The target was a glyoxalase/bleomycin resistance/extradiol dioxygenase family protein from Pseudomonas.

Target sequence: MELATAIPVFKISSERLAREHYVDCLGFTIDWIYQQRNHPVYLQIRKDKLVLHLTEHEGDAEPGAVVMVHVSGIDQFYLELRTRLPAGKLVIVSHTEASTTLQIADPFGNQLRLTENKLS

Starting nanobody (VHH), numbered sequentially along the chain: EVQLVESGGGLVQPGGSLRLSCAASGFTFKDALLHWVRQAPGKGLEWIGRILATGRADYAPSLKSLVTISRDNSKNTLYLQMNSLRAEDTATYYCVRKPLYSSGDPNAHWGQGTTVTVSS

Modelled complex:
């Protein structure tokens, strides 16, 4: 048996708000959407190598998940986001000579914690 | 009364070199972390790099071989040396003090910018 890349699953309660946050603000693209007529949606989104699943289904995930992501180019990404996200949704967790960590909250309480280590 | 004043911009031919300066006042320059950021006409902000109080500089990967950031603490001056200039380097160049990641006024501690035009 060989394990492959994990895909985090975030609980959402609105496809519209998820699209506004992940696609319009953060620049994710949607790979596919699974939804049976008027029922909860389940979708896969992607940005660079990061793949997430977003689910409206009860029992798939609990609200308020946190995912740590190692990134490069965090200064550039911050410059792009600082005008797109509301106050309190983009938080500078730490900014030192050694590393920068940003935290991005979605409308549902899930968080991406992006870290770039700048001193190796 | 923090002030940052960029200078040294102008018209330059492709393949040329240019050194931009940023004169600083109103803070302890020798202890400051400073950034260079640029904005091409009609485009978003682009992070160029940073320089630590120690003199260590970190650069955007795409610009690493093109630019050098330095500082002269005796003159309270930050420099950006640019080589092998191309039309895509046409932009307004800004120096930025430590609070690049400020949650307050995002332009507080930015200079007014100096314009570089690369054209034959």

All structures and effects on binding were computed by a predictive model, not measured.

The predicted effect of A108->D on binding, judged against the starting nanobody, was an improvement. The starting nanobody could not be placed reliably on the target. In the new complex, D108 in CDR3 formed a salt bridge with target R82 and both hydrogen-bonded to and rested against target Y78. A carboxylate can engage these two helix residues in ways that alanine's methyl group cannot, which probably helped anchor the loop. This variant became the working design.

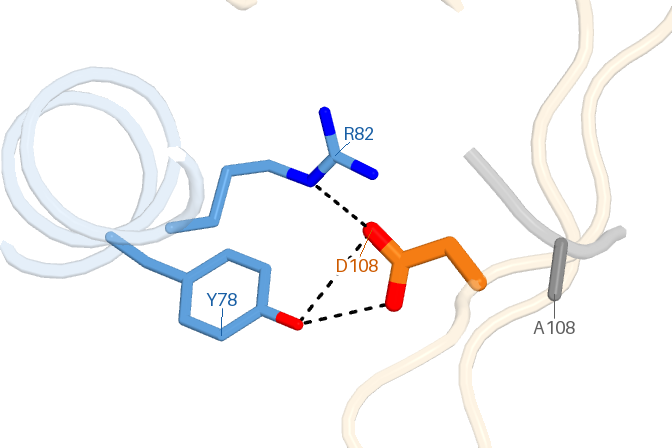
A108->D beside target Y78 and R82, with the old binder laid onto the new pose, the old side chain in gray, the new one in orange and target residues in blue. The close-ups each come from a single predicted structure, whose polar contacts are dashed; the discussion ignores those that don't recur across predictions.

Carrying R50->Y + S103->A, the modelled complex appeared far less stable than the working design, and the pair was dropped. Binder R50 in CDR2 had hydrogen-bonded to the backbone of target T96 and lain against target K118 despite their like charges, while S103 in CDR3 had made no consistent contact. The variant had no dependable placement. Loss of the arginine was the likelier cause, although this design did not separate the two substitutions.

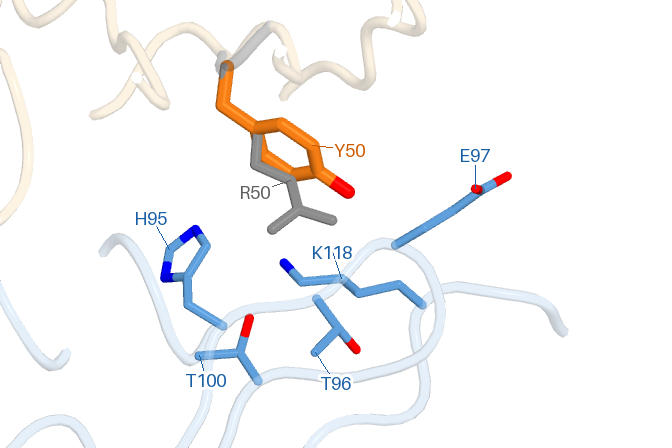
R50->Y laid onto the earlier design's pose, near target T96, E97 and K118.

The L100->P variant's predicted binding fell far short of the working design. Binder L100 in CDR3 had packed against target H95, and with proline the nanobody no longer settled into a credible binding position. Proline shortens the hydrophobic reach of the side chain and restricts the backbone, and either effect may have disturbed the loop. Leucine was kept.

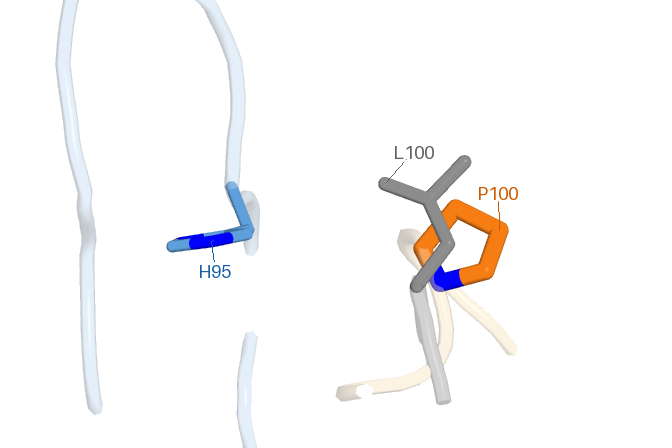
L100->P beside target H95.

As for S102->E, the nanobody was predicted to bind about as tightly as the working design. Serine at this CDR3 position had no persistent partner, and glutamate only grazed target V93. The position seemed peripheral enough to take a charge without benefit or cost, and the substitution was not carried forward.

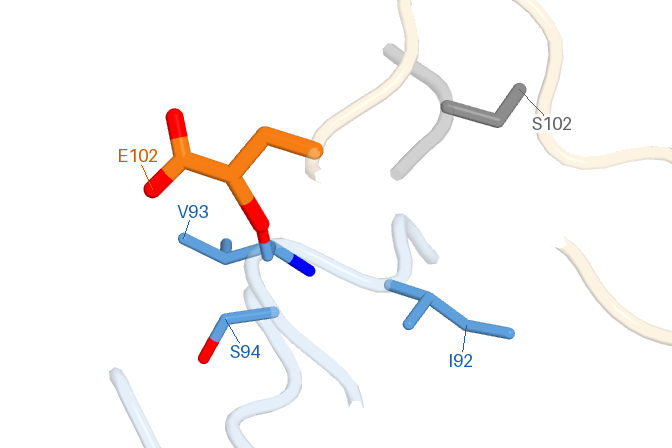
S102->E near target I92, V93 and S94, with the old binder laid onto the new pose.

With L52->S in place, predicted binding rose. Both side chains at this CDR2 position lay against target E97, but serine came with new contacts nearby. Binder L33 reached target T96, binder H35 hydrogen-bonded to target H95, and binder R50 added a hydrogen bond to the backbone of target E97. Framework W47 lost its contact with target L79. A small polar residue probably suited the acidic neighbour better and let the surrounding residues approach. S52 joined D108 in the working design.

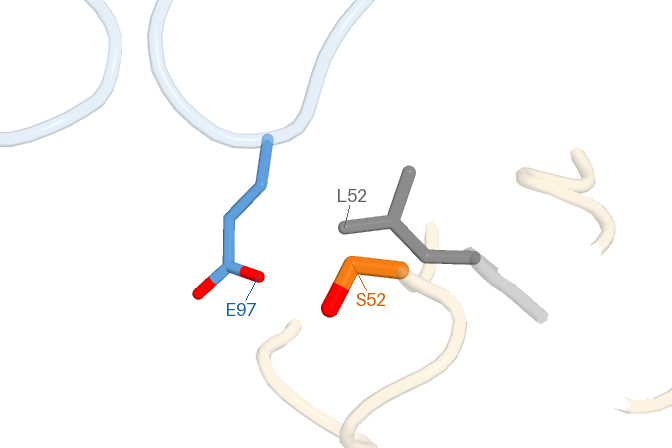
L52->S beside target E97.

The computed effect of R56->W on binding was a large reduction from the working design. Binder R56 in CDR2 had donated a hydrogen bond to the backbone of target K118, and the tryptophan variant could not be positioned with confidence. The rigid, bulky indole may have fitted poorly beside the end of the target chain. Arginine stayed.

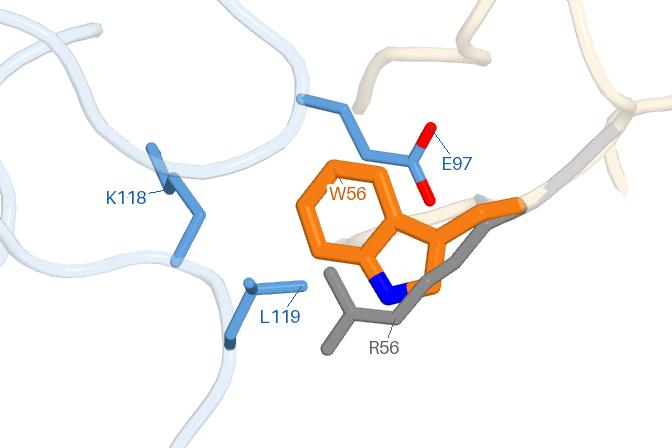
R56->W laid onto the earlier design's pose, near target E97, K118 and L119.

Carrying L33->Y, the predicted complex appeared less stable than the working design. Tyrosine at this CDR1 position kept leucine's packing against target H95 and T96 and added a hydrogen bond to the backbone of target E97. However, the hydrogen bonds from binder H35 to target H95 and from binder R50 to the E97 backbone disappeared, as did the contact of binder S52 with E97. The larger ring seemed to gain its bond at its neighbours' expense, and L33 was retained.

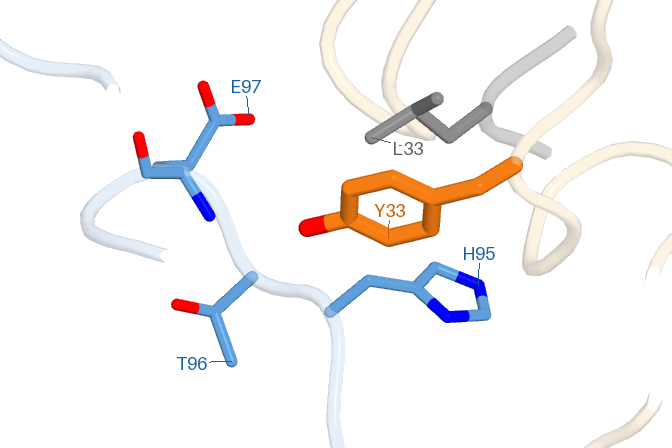
L33->Y beside target H95, T96 and E97.

The R56->K variant's modelled binding paralleled that of the working design. Arginine's hydrogen bond to the backbone of target K118 gave way to lysine packing against target S120. This suggested that the bond was dispensable, and that tryptophan's difficulty had more to do with its bulk or shape. The working design was unchanged.

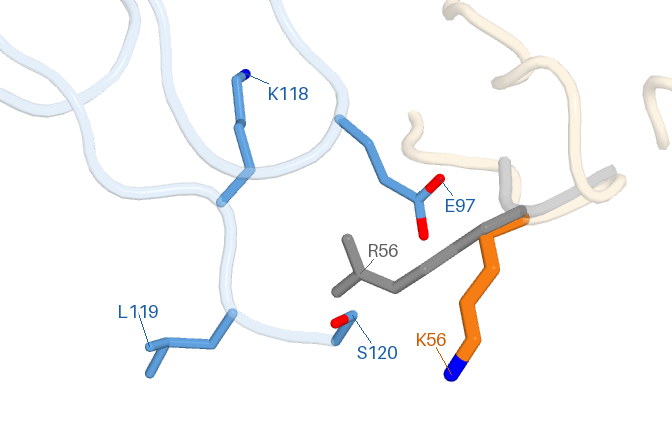
R56->K near target E97, K118, L119 and S120.

In the case of K98->F, the nanobody was predicted to bind more tightly than the working design. Binder K98 in CDR3 had formed a salt bridge with target D75 and packed against target Y78 and I92. Phenylalanine gave up the salt bridge, kept both packing partners and added target L79. Binder W47 also regained L79, and binder P99 met Y78. This largely hydrophobic patch between helix and strand apparently favored an aromatic ring over a charge. F98 was carried forward.

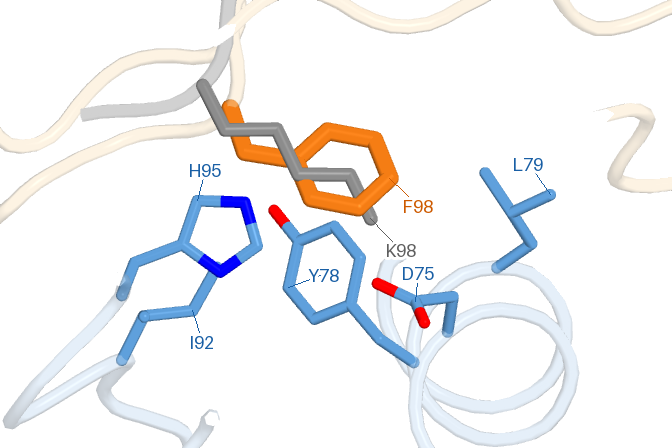
K98->F among target D75, Y78, L79, I92 and H95.

With F98->T + D108->P in place, predicted binding fell far below the working design. Binder T98 lost the ring's packing against target Y78, L79 and I92 and only brushed target H95. Binder P108 lost the salt bridge to target R82 and the hydrogen bond to Y78, which it now hardly reached. Contacts from binder L33, H35 and S52 also lapsed. Both substitutions removed contacts with the target helix, so neither could be blamed alone, and both were discarded.

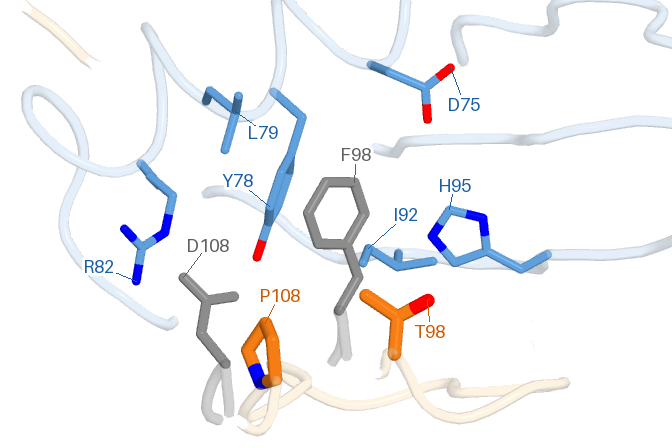
F98->T + D108->P near target Y78, L79, R82, I92 and H95.

The predicted effect of R56->T + Y101->E, judged against the working design, was neutral. Binder R56 by now lay against target E97 and L119, and threonine kept only E97. In CDR3, E101 preserved tyrosine's contact with target V91 and showed a main-chain hydrogen bond to the backbone of target I92. Both positions seemed tolerant of these residues, although opposing effects could have cancelled. Neither substitution was adopted.

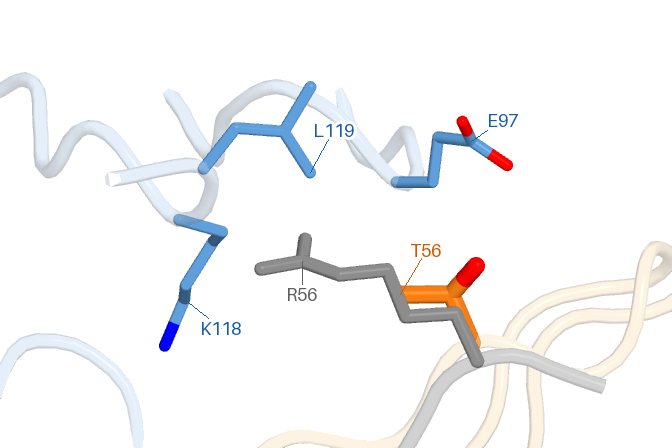
R56->T near target E97, K118 and L119.

Carrying D58->N + P99->I, the modelled complex appeared more stable than the working design. Binder D58 in CDR2 had formed a salt bridge with target K118 but also sat near the negative charge of target D75. Neutral asparagine removed that repulsion, packed against K118 and hydrogen-bonded to its backbone. In CDR3, P99 had contacted target Y78 and I92, whereas I99 only skimmed I92, but neighbouring L100 gained packing against target I92, S94 and H95. Charge relief, a repositioned loop or both may have contributed. The two substitutions entered the working design together.

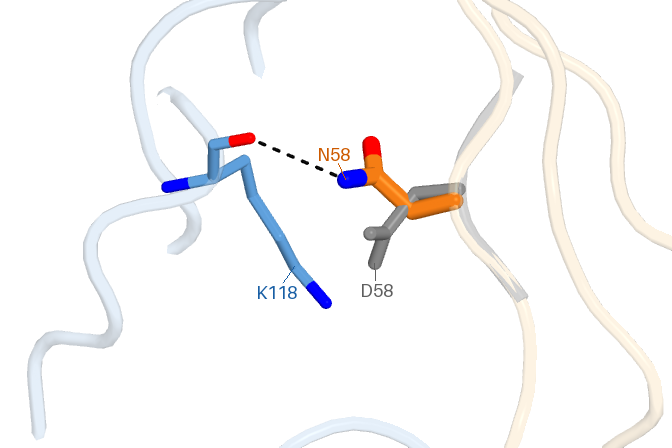
D58->N beside target K118.

The N58->S + L100->D variant greatly underperformed the working design in predicted binding. Binder S58 lost the hydrogen bond to the backbone of target K118 and scarcely met that residue. Binder D100 held no steady contact where leucine had covered target I92, S94 and H95, and binder W47 came away from target L79. Losing the hydrophobic side chain was a plausible cause, in line with the earlier proline design, but serine's share was unresolved. The pair was set aside.

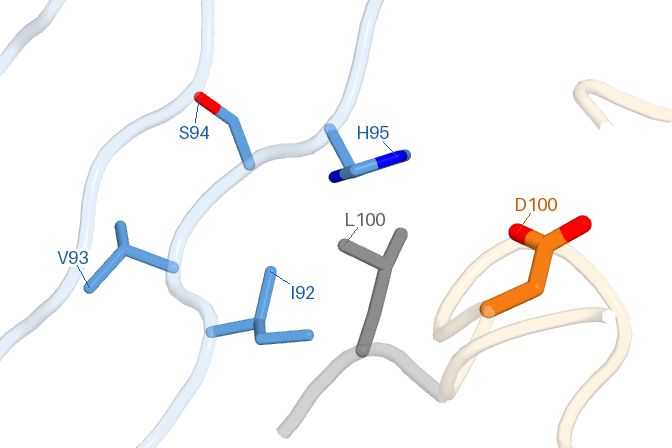
L100->D near target I92, V93, S94 and H95.

As for R50->K, the nanobody was expected to bind more loosely than the working design. Binder R50 had hydrogen-bonded to target T100 and to the backbones of target T96 and E97. Lysine kept the packing against target K118 and found a salt bridge with target D75, but made none of those hydrogen bonds, and binder N58 lost its bond to the K118 backbone. The position seemed to need the spread of donors on arginine's guanidinium group more than positive charge alone. R50 remained.

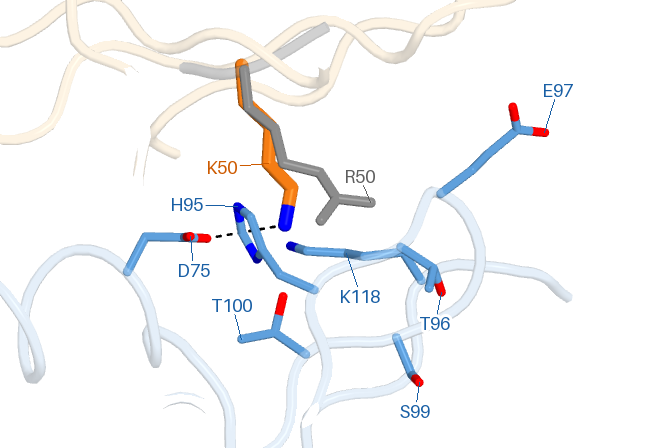
R50->K among target D75, T96, E97, T100 and K118.

With L100->I in place, computed binding stayed level with the working design. Isoleucine retained target I92 and H95 but not S94. Binder Y101 moved from target V91 to V93, packing there and hydrogen-bonding to its backbone, while binder S52 lost a hydrogen bond to target E97. Unlike proline or aspartate, a similarly sized aliphatic residue appeared able to cover this strand. Leucine was kept.

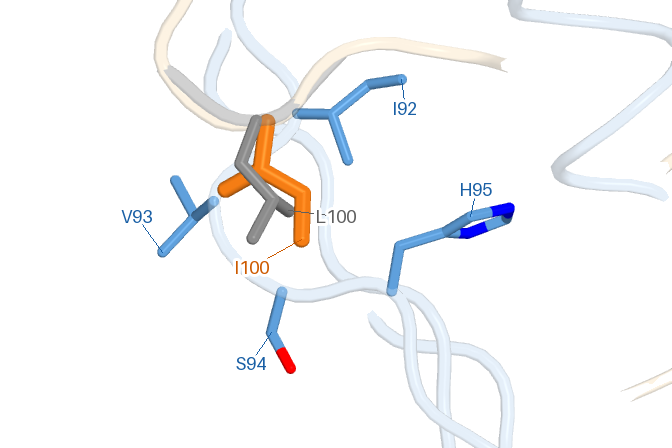
L100->I near target I92, V93, S94 and H95.

The modelled effect of S52->N on binding was a reduction relative to the working design. Like serine, asparagine hydrogen-bonded to and packed against target E97, but binder T54 lost its hydrogen bond to that glutamate and binder R56 lost its packing there. As with leucine, the larger side chain probably kept other binder residues from gathering around E97, so polarity alone was not enough. S52 stayed.

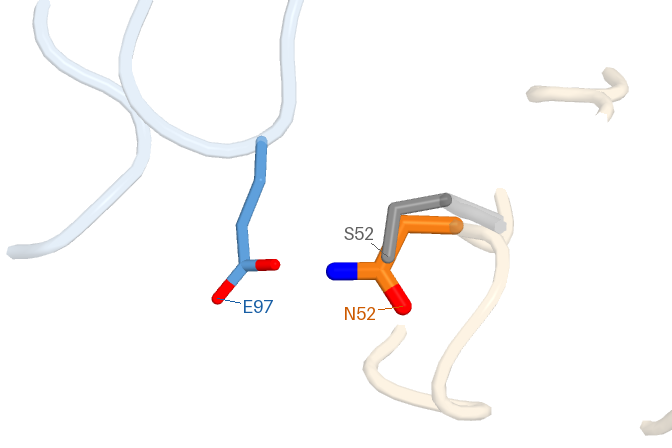
S52->N beside target E97.

Carrying F98->W, the predicted complex appeared about as stable as the working design. Tryptophan kept phenylalanine's contacts, which now comprised target Y78, L79, I92 and H95, and also reached target D75. Binder W47 lost its packing against target Q76. The patch seemed to have room for either aromatic residue, with no clear return on the extra size, and F98 was retained.

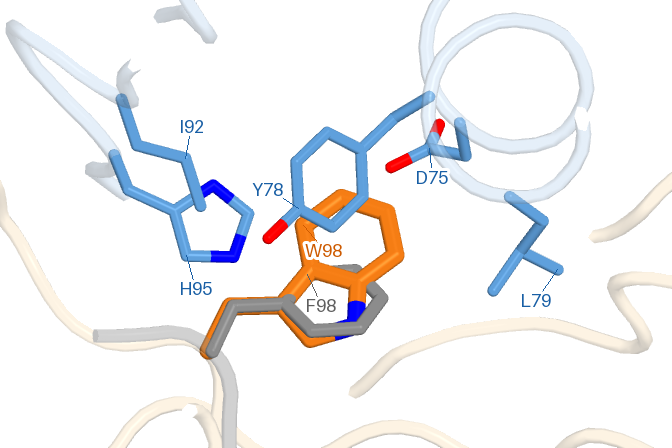
F98->W among target D75, Y78, L79, I92 and H95.

The R56->T + N58->T variant's predicted binding underperformed the working design. Binder T56 lost arginine's contact with target L119 but stayed against target E97 and hydrogen-bonded to it. Binder T58 made only glancing contact with target K118 and lacked asparagine's bond to its backbone. Because T56 had been tolerated in an earlier pair, position 58 was the likelier cause, though it was not tested alone. Neither substitution was kept.

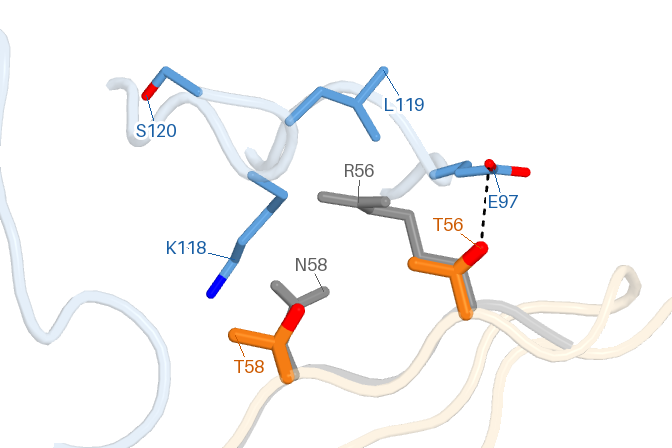
R56->T + N58->T near target E97, K118, L119 and S120.

Given S52->L + Y101->P, the nanobody was predicted to bind more loosely than the working design. Binder L52 still touched target E97 but could not form serine's hydrogen bond. Binder P101 still touched target V91 but lost the main-chain bond to target I92, consistent with proline's missing amide hydrogen. Binder R56 gained a salt bridge with E97, while binder R50 and T54 lost their hydrogen bonds to that residue and binder L33 left target T96. Either substitution could have contributed, and the pair was dropped.

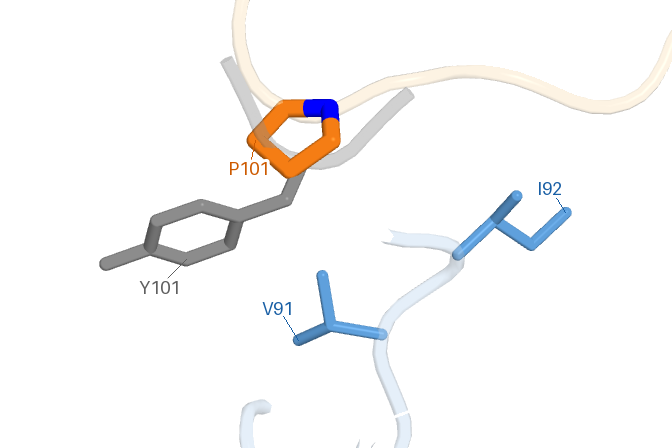
Y101->P beside target V91 and I92.

The best design overall carried L52->S + D58->N + K98->F + P99->I + A108->D. It was predicted to bind far better than the starting nanobody, and its interface was modelled with confidence.

Final sequence: EVQLVESGGGLVQPGGSLRLSCAASGFTFKDALLHWVRQAPGKGLEWIGRISATGRANYAPSLKSLVTISRDNSKNTLYLQMNSLRAEDTATYYCVRFILYSSGDPNDHWGQGTTVTVSS

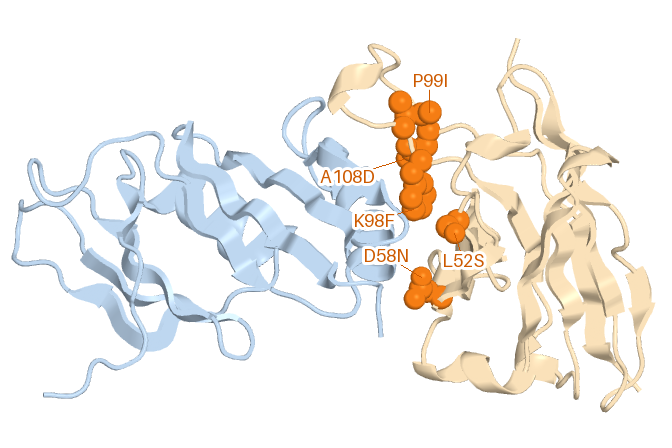
The whole final complex, with the target in pale blue, the binder in pale orange and the side chains that differ from the start as orange spheres.

The predictions favored a binder that held the target's helix and adjacent strands together. On the helix side, they preferred an aromatic residue at binder position 98 against target Y78, L79 and nearby I92, and aspartate at 108 facing target Y78 and R82. Framework V37, L45, W47 and W110 surrounded target L79. Along the strand, they favored leucine or isoleucine at binder position 100 over target I92 and H95, and leucine rather than tyrosine at 33.

In CDR2, the predictions favored arginine at 50 to bond with the backbone of target T96 and E97, and a small serine at 52 beside E97. Asparagine at 58, against target K118, was favored in combination with isoleucine at 99. Binder positions 56, 101 and 102 allowed some variation. The substitutions to avoid, by these predictions, were larger side chains at 33 and 52, replacement of R50 even by lysine, tryptophan at 56 and proline at 100. Paired designs also argued, less directly, against serine or threonine at 58, threonine at 98, aspartate at 100 and proline at 101 or 108.